Mutations in a minibinder designed against a Marinomonas DUF1566 protein

The target is a DUF1566 domain-containing protein from Marinomonas, and the sequence used may represent a single domain of it.

Target sequence: MWTRVVNVIFLGCLGYWSSAYAEQQVNCKPDNLVASTPTTRFILNADATVTDLKTRLMWKQCPEGLSGDSCSEGSVDTAFWDVFLRSIEILNSGEGFAGFNDWRMPNVKELRSIIEAQCYRPAVNLAVFPNTPIVSFFTSTPVKDVFRDNIWTVEFIHGRVEAKRLNFSASLRLVRNVDAE

Starting sequence of the 73-residue binder: MERDEAIRILVDQAGGDAPEDFKERASEVYRAIVEGDGDPDDLDFQIEDVLIFAARFGPKGDVARELLERLRE

The two are predicted to dock like this:
């Protein structure tokens, strides 16, 4: 491992965007901030789920629409908020995923918990959540606004929380609580 | 350090070499705090987002990092 890392660094001056750079996420500021989601915080399970040891949440590794190793298959889903809520009900009443039927849309605090403060474009640890698109993701947390029906989203360019109306199209990453002992 | 002081410092720094979207975001957060708009919990998210952006990119990254640590206490 060390030999590969050293070779990647020295070979980084050669040529065009080689796969050697895939081991290091390039849009990060490690000198400015400590990683908020270090890879050691997570267990990458063999069933395409990710256990977060800090929050006791389990994430579906790939955003909805993507699948396979490194989330390289398919295309990311974009839909309205209520369409995703129905898709979750269908998933849980059917086969579920990875042997679980209690998947849900994350609330805003949960989704923010996987934002990597050190990184941007996307603002997530790609070693844990590979191929995460630089788009907005829904949360289940409504915006408290008496004049509009808005929902909180998190955009993965910088990891910022944004209010969006319900007719906005975004993406979804599913979460569940890790079962209590 | 109080939240209002931290935001005031960040808004003042937005006039420097800060990226354009940082200036807009910091001004929005400052205005929301001064005018008392919105849910206090929502303002904490927005303040934290601005501090992370400033620590990542801004000319006063060390100041933003210190404020972020104090906000999280």
């Amino acid at each position: 491992m060390w030999t590969r890392v050293v070779n990647v660094i020295f070979l980084g001056c050669l040529g065009y965007w080689s796969s050697a750079y895939a081991e290091q996420q390039v849009n990060c500021k490690p000198d400015n901030l400590v990683a908020s989601t270090p890879t050691t915080r997570f267990i990458l399970n063999a069933d395409a789920t990710v256990t977060d040891l800090k929050t006791r949440l389990m994430w579906k590794q790939c955003p909805e629409g993507l699948s396979g190793d490194s989330c390289s298959e398919g295309s990311v889903d974009t839909a309205f908020w209520d369409v995703f809520l129905r898709s979750i009900e269908i998933l849980n009443s059917g086969e579920g995923f990875a042997g679980f039927n209690d998947w849900r849309m994350p609330n805003v605090k949960e989704l923010r918990s996987i934002i990597e403060a050190q990184c941007y474009r996307p603002a997530v640890n790609l070693a844990v959540f590979p191929n995460t698109p630089i788009v907005s993701f829904f949360t289940s947390t409504p915006v408290k606004d008496v004049f509009r029906d808005n929902i909180w989203t998190v955009e993965f360019i910088h990891g910022r929380v944004e209010a969006k109306r319900l007719n906005f199209s975004a993406s979804l990453r599913l979460v569940r609580n890790v079962d209590a002992e | 350090m109080e939240r209002d002081e931290a935001i005031r410092i960040l808004v003042d720094q937005a006039g420097g070499d800060a990226p354009e979207d940082f200036k807009e975001r910091a001004s929005e957060v400052y205005r929301a705090i001064v005018e008392g708009d919105g849910d206090p919990d929502d303002l904490d998210f927005q303040i934290e987002d601005v501090l992370i952006f400033a620590a990542r990119f801004g000319p006063k990254g060390d100041v933003a990092r210190e404020l972020l640590e104090r906000l999280r206490e």

The site on the target includes helical residues Val108 and Arg112, strand residues Trp152, Arg160 and Val161, and loops carrying Lys29, Asn32, Leu33, Glu116 to Tyr120, Lys144 and His158. The binder meets it mainly through helix 3. All structures and binding effects here are model predictions, and experiments might show otherwise. Each variant is built on and compared with the current lead, initially the starting design. Mutations are always in the binder.

Variant 1 combines Asp42 to His and Ile52 to Ala, both in helix 3. Asp42 hydrogen-bonds to and rests against target Trp152, while Ile52 lies against target Ala117. Predicted binding is reduced, and no reliable binding mode emerges. Losing an acidic hydrogen-bond acceptor or shrinking a hydrophobic contact could each be responsible.

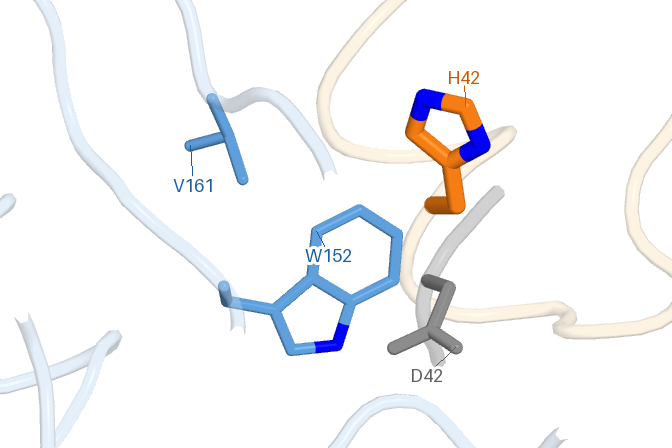
Asp42 to His beside target Trp152 and Val161, with the old side chain gray, the new one orange and target residues blue. Throughout, dashed lines are the polar contacts of just the one model drawn; a bond that most other predictions lack is treated as absent in the text.

Variant 2 carries Asp21 to Asn (helix 2), Arg56 to Ile (helix 3) and Arg65 to Lys (helix 4). Asp21 grazes target Arg160, and Arg65 hydrogen-bonds to the backbone of target Asn32. Arg56 packs against target Lys29 and Tyr120 and hydrogen-bonds to the target backbone at Ala117, Cys119 and His158. This is a much poorer predicted binder, with no dependable placement. Arg56 is the leading suspect, since an isoleucine side chain cannot donate hydrogen bonds.

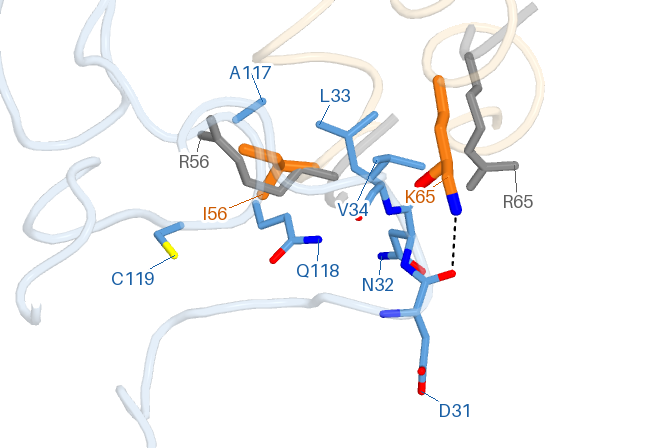
Arg56 to Ile and Arg65 to Lys, with target Asp31 to Val34 and Ala117 to Cys119.

Variant 3 has one mutation, Phe53 to Glu, at a helix 3 position that leans on target His158. It outperforms the starting design in silico and becomes the current lead. Glu53 keeps the His158 contact and adds a salt bridge to target Arg160, suggesting that charge complementarity is worth more here than an aromatic ring. Elsewhere, binder Asp17 pairs with target Lys29, binder Pro19 meets target His158, and binder Asp41 replaces Asp39 as the partner of target Lys144.

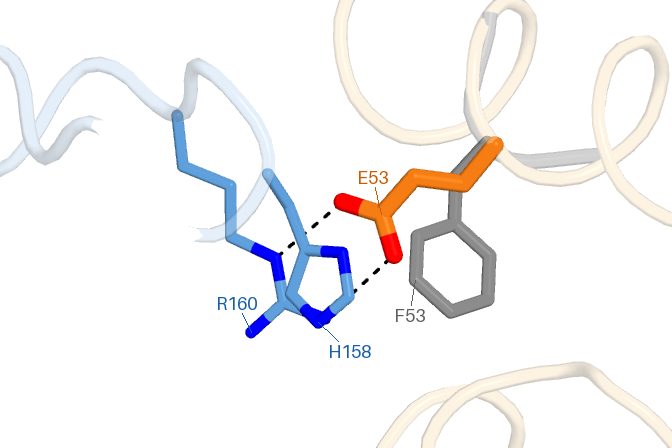
Phe53 to Glu, with target His158 and Arg160.

Variant 4 changes Glu53 to Arg, replacing the residue that touches target His158 and pairs with target Arg160. Predicted binding falls sharply, and the complex cannot be modelled with confidence. A positive charge facing Arg160 is probably repelled, consistent with the preference for glutamate over phenylalanine.

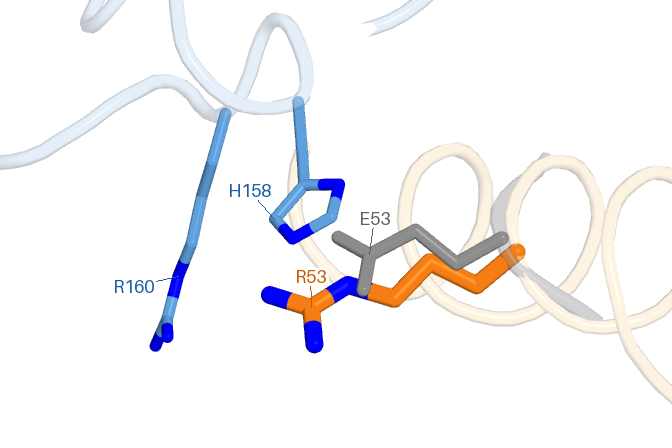
Glu53 to Arg, with target His158 and Arg160.

In variant 5, the mutations are Phe45 to Ile and Arg56 to Tyr. Phe45, in helix 3, covers target Val108, Arg112, Trp152 and Val161, and Arg56 makes the backbone hydrogen bonds described above. The variant underperforms by a wide margin in silico and finds no convincing pose. Tyrosine cannot reproduce the hydrogen bonding of a guanidinium group, though the short, branched isoleucine may also fit its patch poorly.

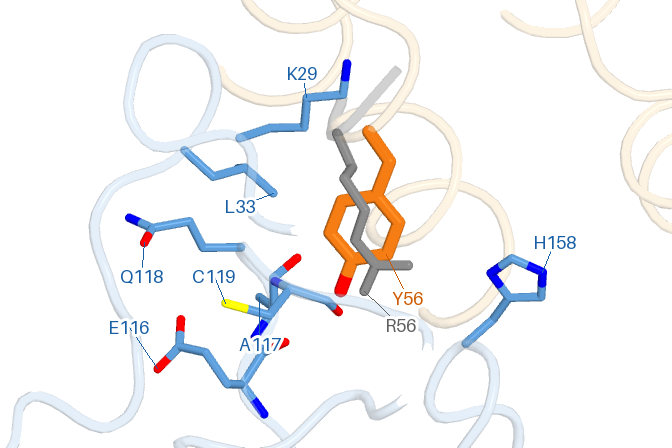
Arg56 to Tyr, laid onto the earlier design's pose, with target Lys29, Leu33, Glu116 to Cys119 and His158.

Variant 6 alters the binder's loops through Pro19 to Tyr and Gly58 to Ser. Pro19 rests on target His158, and the Gly58 backbone hydrogen-bonds to target Asn32. The result is a poorer predicted binder. Neither new residue holds a stable contact, and the salt bridge from binder Asp17 to target Lys29 disappears. Proline and glycine have unusual backbone preferences, so either replacement may reshape its loop.

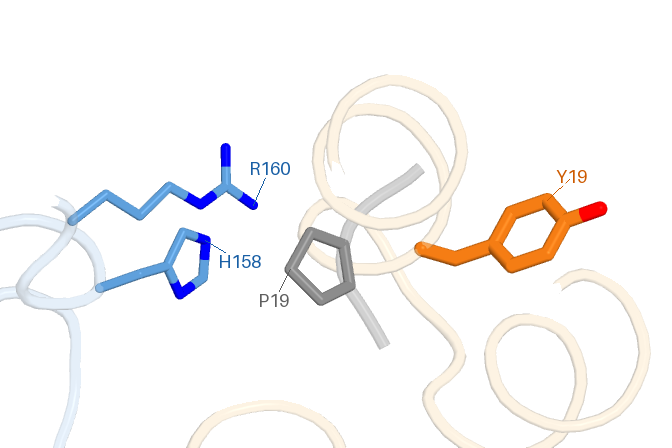
Pro19 to Tyr, with target His158 and Arg160.

Variant 7 brings together Asp21 to Trp, Arg56 to Tyr and Phe57 to Tyr. In the current lead, Asp21 forms a salt bridge with target Arg160, Arg56 bonds to the target's loop backbone, and Phe57, in helix 3, contacts target Lys29, Tyr120 and His158. Predicted binding is greatly reduced, leaving the pose uncertain. Removal of Arg56 is shared with variants 2 and 5, which strengthens the case for it without isolating its effect.

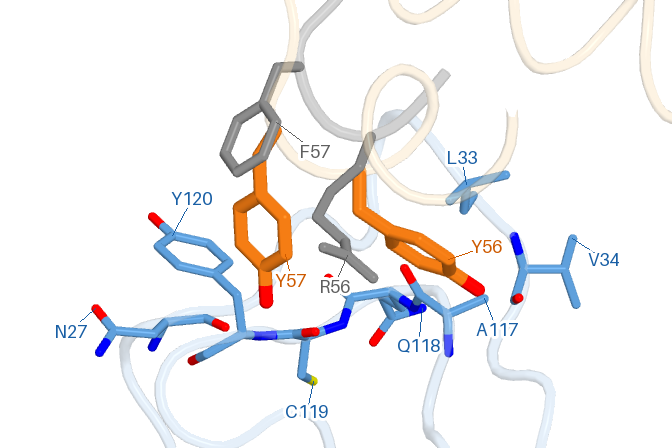
Arg56 to Tyr and Phe57 to Tyr, laid onto the earlier design's pose, with target Asn27, Leu33, Val34 and Ala117 to Tyr120.

Variant 8 contains Arg25 to Met, Glu53 to Asn and Lys60 to Glu. Arg25, in helix 2, lies against target Arg160 despite their like charges, Glu53 pairs with that same arginine, and the loop residue Lys60 brushes target Asp31 and Asn32. It is a far poorer predicted binder, with no trustworthy arrangement on the target. Any relief of repulsion at position 25 may be outweighed by losing the Glu53 salt bridge or by bringing an acid near target Asp31.

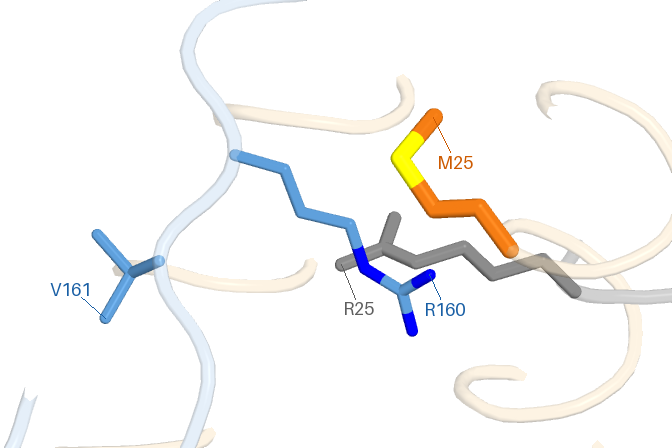
Arg25 to Met, with target Arg160 and Val161.

Variant 9 introduces Ala55 to Val, where helix 3 touches target Leu33. Predicted binding is essentially unchanged, and the mutation is not kept. Val55 still meets Leu33, and its backbone hydrogen-bonds to target Asn32, a bond that needs no particular side chain. The position appears to tolerate extra bulk without profiting from it.

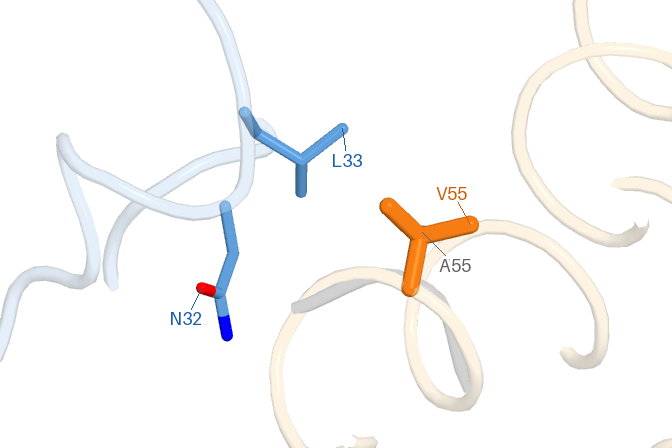
Ala55 to Val, with target Asn32 and Leu33.

Variant 10 pairs Asp42 to Glu with Phe45 to Met. Asp42 sits against target Trp152, and Phe45 spans target Val108, Arg112, Trp152 and Val161. Predicted binding is improved, and both mutations pass into the current lead. Glu42 hydrogen-bonds to Trp152 and reaches target Lys144, packing against it and bonding to its backbone, while binder Asp39 regains the Lys144 salt bridge from Asp41. Met45 covers the same patch as phenylalanine and adds a hydrogen bond from its backbone to Arg112. The longer acid and the more flexible hydrophobic chain could both contribute.

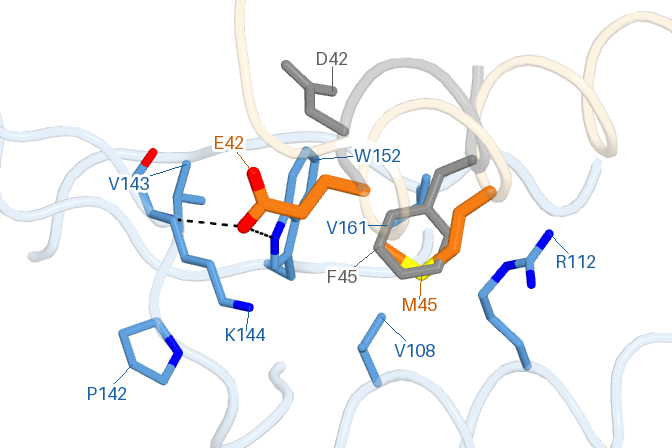
Phe45 to Met and Asp42 to Glu, with target Val108, Arg112, Pro142 to Lys144, Trp152 and Val161.

Variant 11 makes Phe22 to Met in helix 2, together with Gly61 to Pro and Val63 to Pro in helix 4. Phe22 only skims target Arg160, and the other two make no lasting target contact. The variant strongly outperforms the current lead in silico and takes its place, with all three mutations. Met22 lightly touches target His158 and Arg160, Pro61 grazes target Asn32, and Pro63 stays clear. Binder Arg56 gains a hydrogen bond to the backbone of target Glu116, while binder Pro19 and Phe57 leave target His158. These contacts hardly explain so large a gain. The prolines may stiffen the start of helix 4, or Met22 may adjust the binder's internal packing.

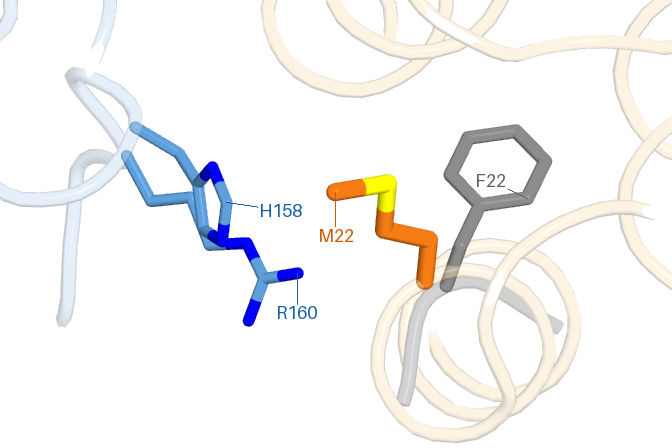
Phe22 to Met, with target His158 and Arg160.

Variant 12 reverses a charge in helix 2 with Arg31 to Asp, at a position with no persistent target contact. Predicted binding stays about level, and Arg31 is retained. Asp31 of the binder also lies off the interface, which probably explains the tolerance, although the salt bridge between binder Asp49 and target Arg112 drops out.

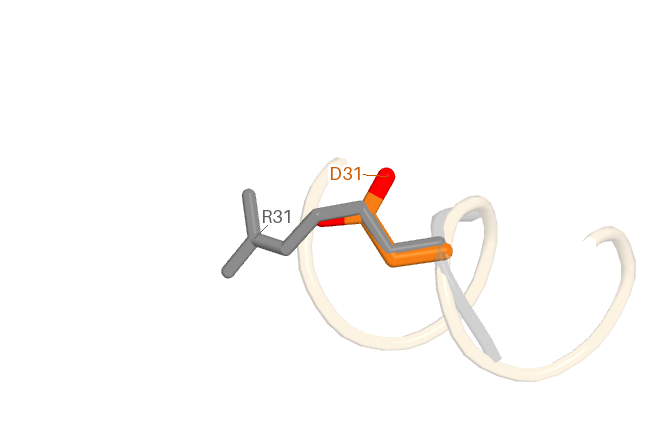
Arg31 to Asp, with no target residue near enough to draw.

Variant 13 carries Arg3 to Tyr in helix 1 and Gly38 to Met in a loop, neither of which regularly touches the target. It underperforms in silico. The new residues also stay off the target, so direct contacts do not account for the decline. Binder Arg56 loses its bond to target Glu116 even as binder Pro19 and Phe57 return to target His158, perhaps reflecting an indirect shift in the fold.

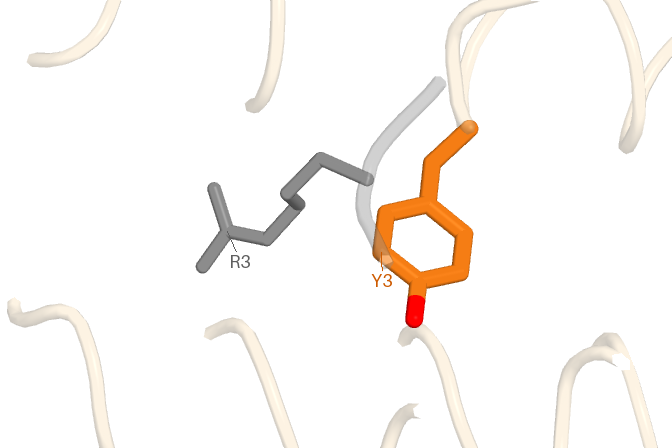
Arg3 to Tyr, with no target residue near enough to draw.

Variant 14 combines Val11 to Gly (helix 1), Lys60 to Asn (loop) and Leu71 to Ile (helix 4), all now without stable target contacts. It is a comparable predicted binder and is not carried forward. The replacements likewise form no steady contacts and seem to leave the interface undisturbed.

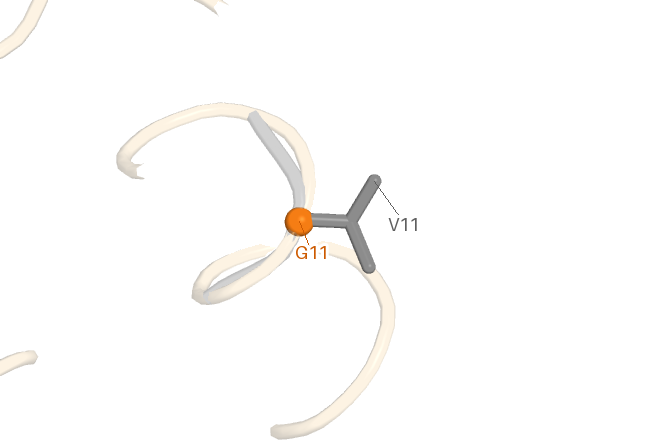
Val11 to Gly, with no target residue near enough to draw.

Variant 15 consists of Glu42 to Gln, Arg65 to Thr and Glu69 to Gln. Glu42 engages target Lys144 and Trp152, while in helix 4 Arg65 rests on target Leu33 and Glu69 brushes target Val34. Predicted binding is markedly reduced. Gln42 preserves the hydrogen bonds and adds one to the backbone of target Pro142, but no longer packs against Lys144. Thr65 only grazes the target, Gln69 loses touch with it, and binder Arg56 lets go of target Glu116. Lost negative charge near Lys144 and thinner coverage of Leu33 are both plausible causes.

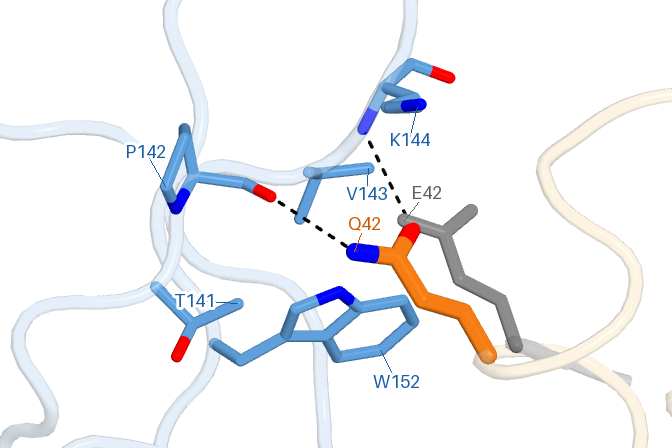
Glu42 to Gln, with target Thr141 to Lys144 and Trp152.

Variant 16 contains Asp39 to Asn, Met45 to Gln and Leu68 to Met. The loop residue Asp39 forms a salt bridge with target Lys144, Met45 covers the patch around target Val108, and Leu68, in helix 4, just reaches target Leu33. In silico, the variant substantially underperforms. Asn39 trades the salt bridge for hydrogen bonds to the Lys144 backbone and target Asp145. Gln45 keeps target Trp152 and Val161 but loses Val108 and Arg112, while Met68 remains marginal. Binder Glu42 ends up near the like-charged Asp145, and binder Asp21 parts from target Arg160. Neutralizing an acid and making a hydrophobic contact polar may both be costly.

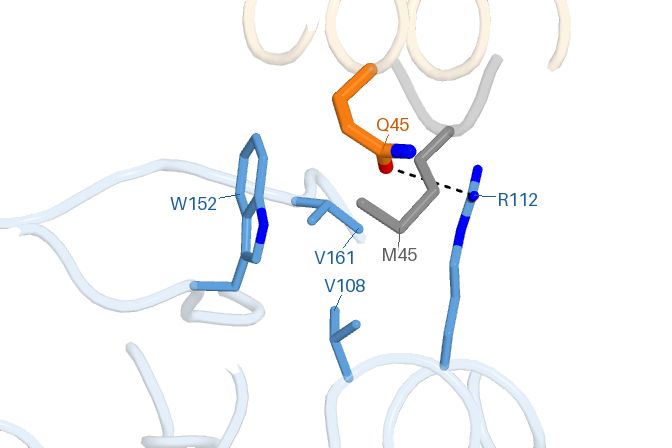
Met45 to Gln, with target Val108, Arg112, Trp152 and Val161.

The best design overall is variant 11, which carries Phe22 to Met, Asp42 to Glu, Phe45 to Met, Phe53 to Glu, Gly61 to Pro and Val63 to Pro. It is a far better predicted binder than the start, with a confidently modelled interface.

Final sequence: MERDEAIRILVDQAGGDAPEDMKERASEVYRAIVEGDGDPDELDMQIEDVLIEAARFGPKPDPARELLERLRE

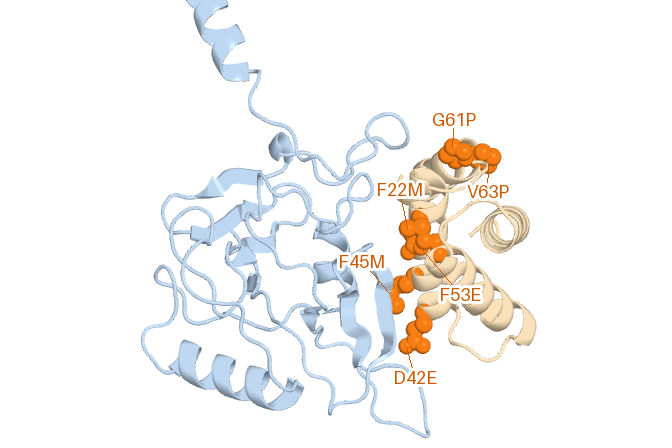
The final complex, with the target pale blue, the binder pale orange and side chains that differ from the start as orange spheres.

The predictions favor a binder that offers acids to this target's basic residues. The clearest case is Glu53 facing target Arg160, the only gain traced to a single mutation. In the final model, binder Asp21 also pairs with target Arg160, binder Glu48 and Asp49 with target Arg112, and binder Asp39 with target Lys144, while binder Glu42 bridges target Lys144 and Trp152. Position 45 appears to suit a long hydrophobic side chain such as methionine, with binder Ile52, Ala55 and Phe57 supplying further nonpolar contact. Arginine appears preferred at position 56, where it bonds to the target's loop backbone. Met22, Pro61 and Pro63 are favored as a set, for reasons that remain unclear.

The predictions argue most directly against a positive charge at position 53. On weaker evidence from combined mutations, they also disfavor replacing Arg56, neutralizing the acids at 39, 42 or 53, placing a polar residue at 45, and disturbing the loops at Pro19, Gly38 or Gly58.